# Side-chain swaps in a minibinder against a DUF1801 protein

This site poses a double problem: its strands expose greasy aromatic rings, while lysines and arginines surround them with positive charge. A binder has to cover the rings and accommodate that charge. The target is a DUF1801 domain-containing protein from Bacteroidota, possibly just one domain of it, and the binder is a helical minibinder of 66 residues. All structures and binding effects here are computed, not measured, and may be mistaken.

Target: MKTTLEAYYTKQPEAIRECLLALKAIVLRLDARITHVRKFQIPFFYLGNRKLAFLWVNRKKLLFGFVTDKSVLPQQEGTRKRNHFETIEINPDEDIPQEYIVARLQALITLYDECDGGMCQTAYPL

Starting binder: SEEEEEEEEEEENYRLRRAIEIVERLIDKGDKEVLRKMIIRLLIRAAIMDNENAAKKLQKLLDKVQ

Backbone model:
Amino acid sequence: MKTTLEAYYTKQPEAIRECLLALKAIVLRLDARITHVRKFQIPFFYLGNRKLAFLWVNRKKLLFGFVTDKSVLPQQEGTRKRNHFETIEINPDEDIPQEYIVARLQALITLYDECDGGMCQTAYPL
Amino acid sequence: SEEEEEEEEEEENYRLRRAIEIVERLIDKGDKEVLRKMIIRLLIRAAIMDNENAAKKLQKLLDKVQ
């Protein structure tokens, strides 16, 4: 029996599946705390309660999404913080921009660790 | 704060609902490729917001333009 997350990968054509599995490996090896869960049909990666990244297949191309949790975004007077996301397109027939993905995600993980270490809590108005 | 976060979610949900209404008005007459791209981005946003109702609605709309 296969999980809904496993089914997402196995239903893909081979070239796309191999690319998605490579992306999965890249993300998961960044930090042992990262979990991988399919939610609303979308494969997400989480660091704790924060969404970190996601995958989306758009016909023959993949979207790799970066999610920035509002907890690490600056608070400006008179405005409200919202989670942000940004996507890049990944062509399964081309090289994965691994260094870019790793740099973006590692920087974000570092920010979350600094936030959880008390910087965000001491900097936030209570 | 908990109250501040709730207000942010309510405003974001309102904007998402407004965007879905626009898509619904255009679904039968608009350019299918433009609508598909719009719906995909809205569905991703709904998922990031954990908005199950919006995500289900957007999935149905996506099926109409696939």

Every swap is in the binder, and each mutant is made from and compared with the best design so far.

## Arginine 45 to tyrosine

Arg45, in helix 2, rests against the target's Phe85. With tyrosine here, predicted binding is stronger, and the swap is kept. The ring meets the target's Asn83, while the binder's Glu12 gains a salt bridge to target Lys70 and a hydrogen bond to the Asn83 backbone. Removing a positive charge may help the binder settle against this basic surface.

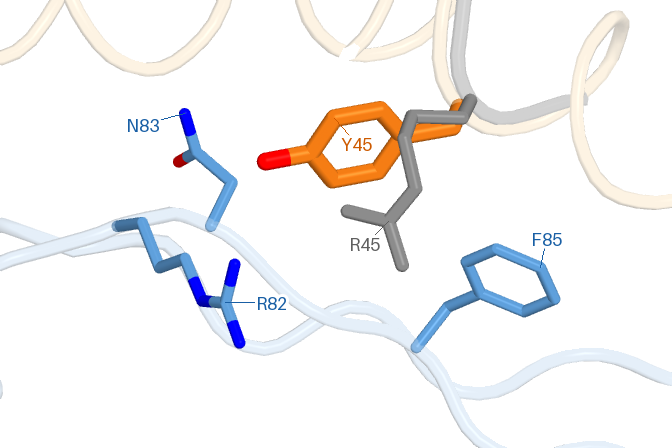
Arginine 45 to tyrosine, with the old side chain gray, the new one orange, and target Arg82, Asn83 and Phe85 blue. These views use one predicted model apiece and draw its polar contacts as dashes; the description keeps to bonds found in a majority of the models.

## Glutamate 8 to aspartate

Glu8, in helix 1, touches the target's Arg80 and Lys81 and hydrogen-bonds to the Lys81 backbone. Predicted binding is essentially unchanged, so glutamate stays. Aspartate gives up Lys81 but forms a salt bridge with Arg80, apparently an even trade.

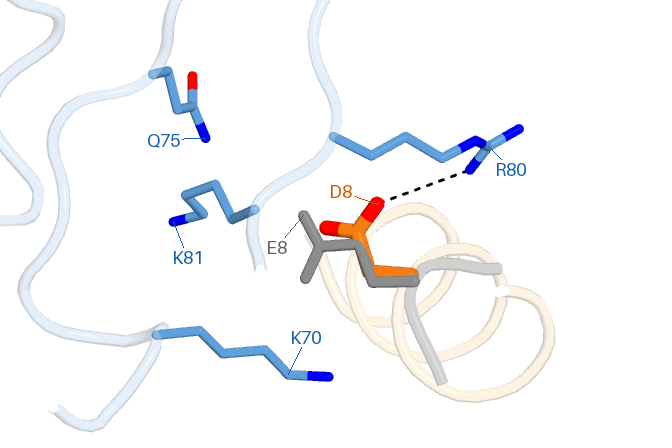
Glutamate 8 to aspartate, with target Lys70, Gln75, Arg80 and Lys81.

## Glutamate 12 to aspartate

Glu12, in helix 1, links the target's Lys70, Arg82 and Asn83 backbone. The mutant is expected to be a weaker binder and is dropped. Asp12 pairs with Arg82 but loses Lys70 and Asn83. The charge is the same, so the shorter reach is the likely cause.

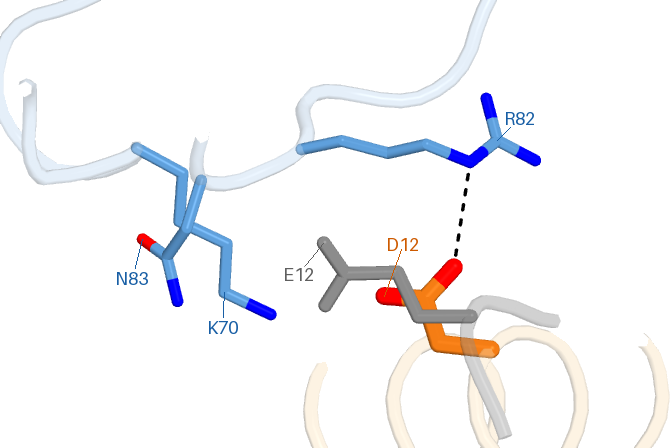
Glutamate 12 to aspartate, with target Lys70, Arg82 and Asn83.

## Arginine 36 to lysine

Arg36, in helix 2, hydrogen-bonds to the target's Asn58 and lies against its Arg59 despite their like charges. The modelled interface deteriorates, and arginine stays. Lysine keeps the repulsion without those contacts, and the binder's Glu33 loses its salt bridge to Arg59. Arginine's flat guanidinium group probably tolerates a neighbouring arginine better.

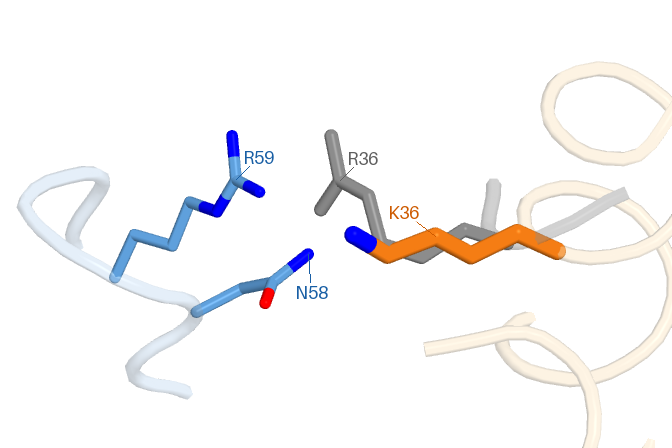
Arginine 36 to lysine, with target Asn58 and Arg59.

## Glutamate 9 to glutamine

Glu9, in helix 1, only grazes the target's Lys70. The mutant is predicted to bind about as well and is not kept. Gln9 hydrogen-bonds to Lys70, perhaps just offsetting the lost charge.

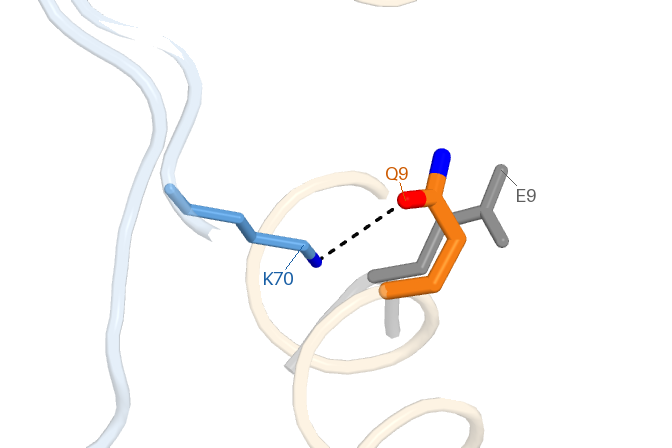
Glutamate 9 to glutamine, with target Lys70.

## Methionine 49 to isoleucine

Met49, in helix 2, has no lasting contact with the target. The modelled interface improves, and this becomes the best design so far. Ile49 sits against the target's Asn83, where its stiffer, branched side chain may hold a contact that flexible methionine cannot.

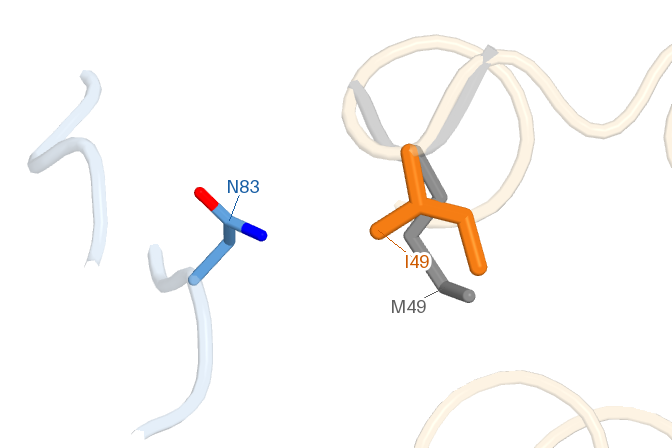
Methionine 49 to isoleucine, with target Asn83.

## Isoleucine 40 to threonine

Ile40, in helix 2, contacts the target's Trp56 and Asn58. Predicted binding holds level, and isoleucine stays. Threonine retains Trp56, but both its Asn58 contact and the hydrogen bond from binder Arg36 to Asn58 disappear, suggesting that neither is essential.

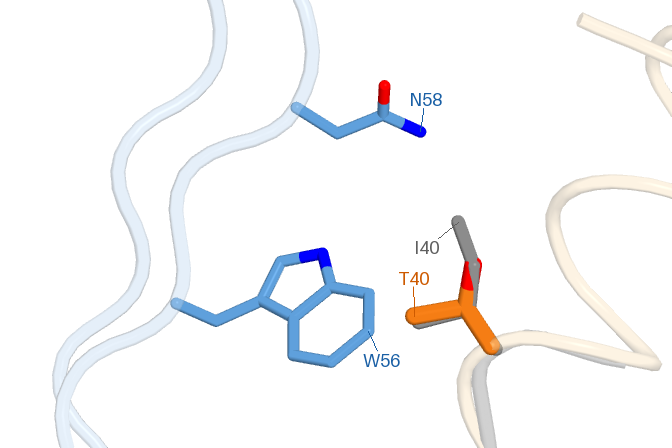
Isoleucine 40 to threonine, with target Trp56 and Asn58.

## Glutamate 4 to leucine, glutamate 7 to aspartate, glutamate 8 to tyrosine

In helix 1, Glu4 brushes the target's Gln75 and Glu7 pairs with its Arg80. Glu8 now pairs with target Lys70 besides touching Arg80 and Lys81. The mutant is predicted to bind worse and is discarded. Leu4 and Asp7 make no stable contact, Tyr8 lies against target Arg80 and Arg82, and the binder's Glu11 and Glu12 also lose salt bridges. Thinning the acidic face probably hurts, though no single swap can be blamed.

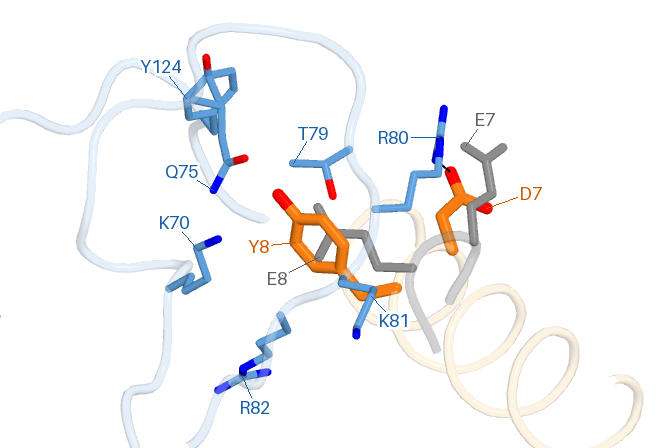
Glutamate 8 to tyrosine and glutamate 7 to aspartate, with target residues including Lys70, Arg80, Lys81 and Arg82.

## Tyrosine 45 to glutamate

In the best design so far, Tyr45 only skims the target's Arg82, Asn83 and Phe85. Predicted binding is weaker with glutamate, so tyrosine stays. Glu45 does contact Phe85, and the contacts alone do not explain the loss. Since arginine also does worse than tyrosine, this spot may prefer a neutral ring to either charge.

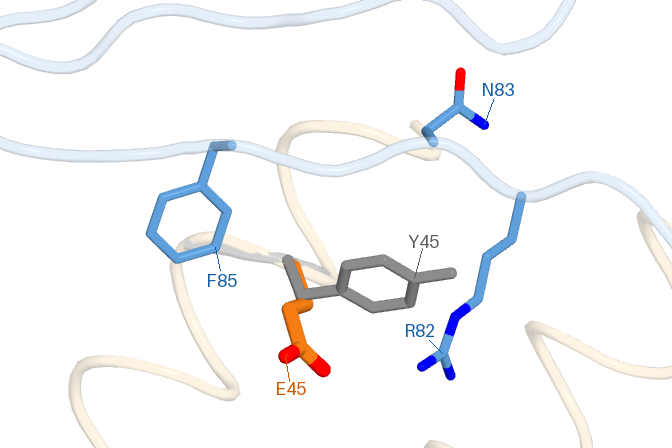
Tyrosine 45 to glutamate, with target Arg82, Asn83 and Phe85.

## Glutamate 8 to aspartate, with Ile49 present

Glu8 engages the target's Lys70, Arg80 and Lys81. The modelled interface is no better or worse, and the swap is left out. Asp8 moves its salt bridge from Lys70 to Arg80, while the binder's Glu11 loses its own to Arg80. The charges seem simply to change partners.

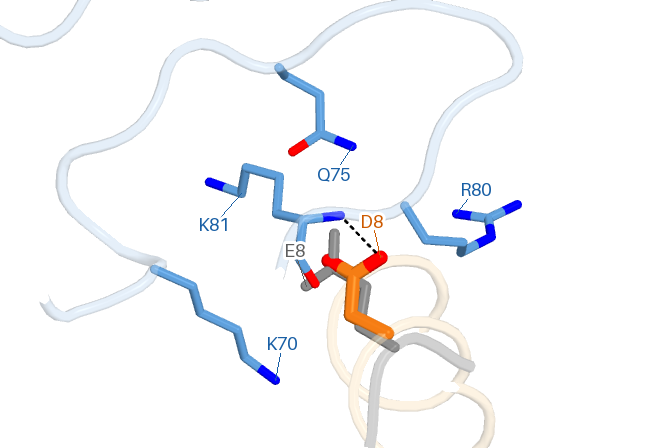
Glutamate 8 to aspartate, with target Lys70, Gln75, Arg80 and Lys81.

## Glutamate 11 to aspartate, glutamate 12 to glutamine, isoleucine 49 to leucine

Glu11 pairs with the target's Arg80, Glu12 bonds to its Lys70 and Asn83, and Ile49 also touches Asn83. This mutant is expected to be a much weaker binder and is dropped. Asp11 and Leu49 scarcely reach their partners, Gln12 retains only target Arg82, and the binder's Glu7 and Glu8 lose salt bridges. The helix 1 network appears to unravel, but the swaps' shares cannot be separated.

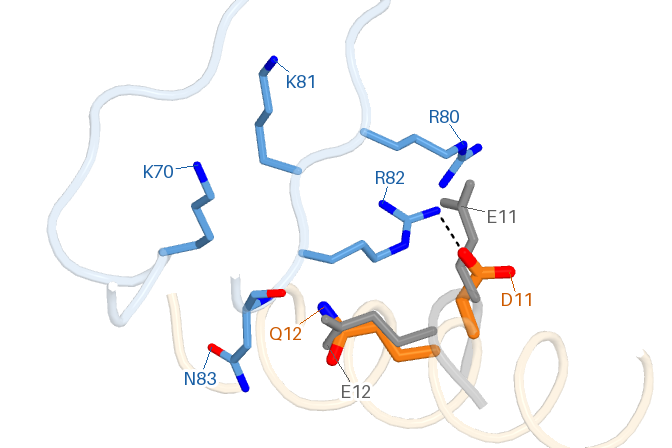
Glutamate 12 to glutamine and glutamate 11 to aspartate, with target Lys70 and Arg80 through Asn83.

## Arginine 15 to methionine

Arg15, in helix 1, lies against the target's like-charged Arg82. Predicted binding hardly moves, and arginine stays. Methionine keeps the contact without the charge, so that repulsion probably costs little.

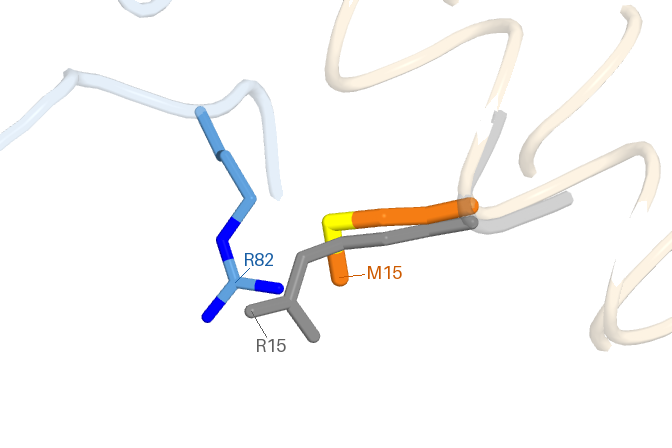
Arginine 15 to methionine, with target Arg82.

## Isoleucine 48 to tyrosine

Ile48, in helix 2, nestles among the target's Phe44, Val67, Asn83 and Phe85, and its backbone hydrogen-bonds to target Lys51. The mutant is predicted to bind far worse and is discarded. Its placement is too uncertain to read contacts from, but tyrosine is plausibly too large for this pocket.

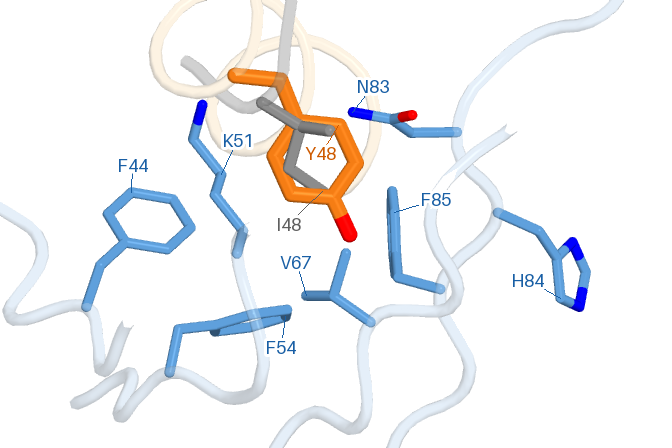
Isoleucine 48 to tyrosine, with target residues including Phe44, Lys51, Val67, Asn83 and Phe85.

## Tyrosine 14 to arginine, isoleucine 40 to threonine, glutamine 59 to tyrosine

Tyr14 in helix 1 and Gln59 in helix 3 make no regular target contact, while Ile40 touches the target's Trp56 and Asn58. The mutant is expected to be a stronger binder, and all three swaps are carried forward. Arg14 stays clear of the target and Thr40 keeps Trp56. Tyr59 lies against target Phe40 and Gln41 and hydrogen-bonds to the Phe40 backbone, while the binder's Asp50 gains contact with target Lys39. Because Thr40 alone makes no difference, Tyr59 is a plausible source of the gain, but it is never tested separately.

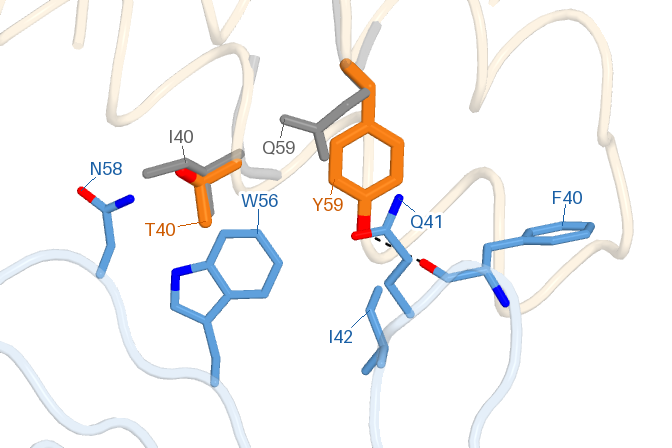
Isoleucine 40 to threonine and glutamine 59 to tyrosine, with target Phe40, Gln41, Ile42, Trp56 and Asn58.

## Glutamate 8 to aspartate, with Tyr59 present

Glu8 still contacts the target's Lys70, Arg80 and Lys81. The mutant is expected to be a comparable binder, so glutamate remains. Asp8 loses the Lys70 salt bridge but keeps the rest, suggesting that either acid serves here.

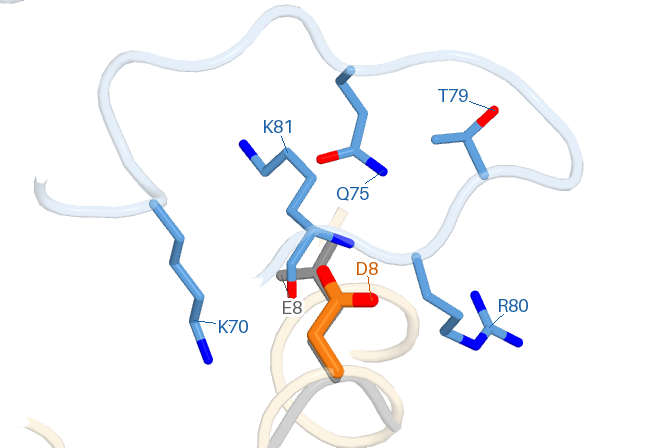
Glutamate 8 to aspartate, with target Lys70, Gln75, Thr79, Arg80 and Lys81.

## Glutamate 12 to histidine

Glu12 pairs with the target's Lys70, touches its Arg82, and hydrogen-bonds to both the backbone and side chain of its Asn83. The modelled interface deteriorates sharply, and the swap is dropped. His12 keeps Arg82 and finds the target's Lys81 backbone, but loses Lys70 and Asn83. The binder's Glu7, Arg15 and Tyr45 lose contacts too. As with aspartate, failing to link Lys70 and Asn83 is the likely cause.

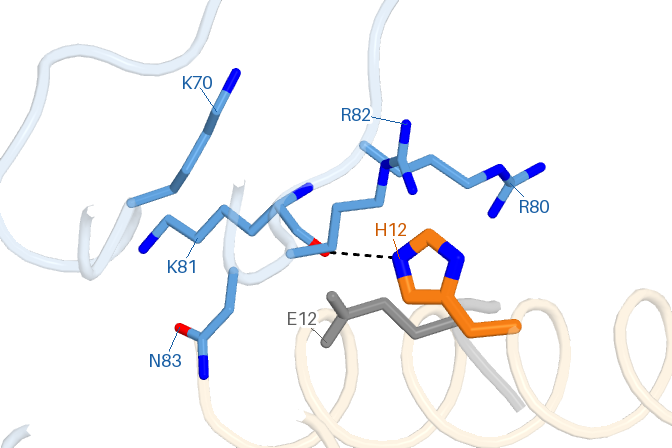
Glutamate 12 to histidine, with target Lys70 and Arg80 through Asn83.

## Glutamate 7 to leucine

Glu7 forms a salt bridge with the target's Arg80. Predicted binding is about the same, and glutamate stays. Leucine still leans on Arg80, so this salt bridge seems dispensable.

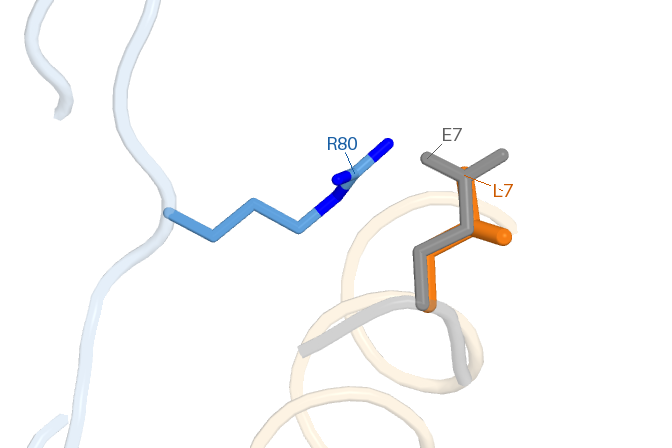
Glutamate 7 to leucine, with target Arg80.

## The resulting design

The best design overall carries Arg14, Thr40, Tyr45, Ile49 and Tyr59. It is predicted to bind far better than the starting binder, and its interface is modelled with confidence.

Final binder: SEEEEEEEEEEENRRLRRAIEIVERLIDKGDKEVLRKMITRLLIYAAIIDNENAAKKLYKLLDKVQ

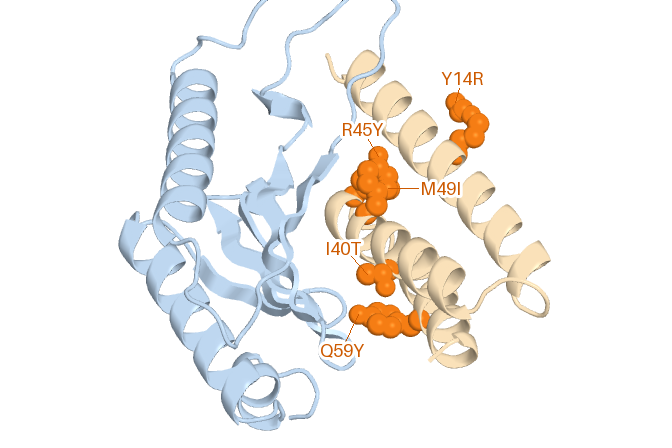
The final complex, with the target pale blue, the binder pale orange, and side chains that differ from the start as orange spheres.

## What this target wants

The predictions favor a hydrophobic helix 2 over the target's aromatic strands. Binder Leu43, Ile44 and Ala47, none of them varied, cover target Phe40, Phe44, Phe54, Trp56 and Phe85. Binder position 48 suits a compact aliphatic side chain, and position 40 accepts isoleucine or threonine. Beside the target's Asn83, tyrosine is favored at binder position 45 and isoleucine at 49. Tyrosine at binder position 59 extends the interface along target Phe40, though its own contribution is unproven.

On the basic rim, the predictions favor an acidic helix 1, above all glutamate at position 12, which has the charge and length to join target Lys70 and Asn83. Binder positions 7, 9 and 15 tolerate the neutral replacements tried, position 8 takes either acid, and position 36 prefers arginine to lysine. The changes to avoid are shortening or neutralizing Glu12, stripping several helix 1 acids together, putting a charge at position 45, and forcing a large ring into position 48.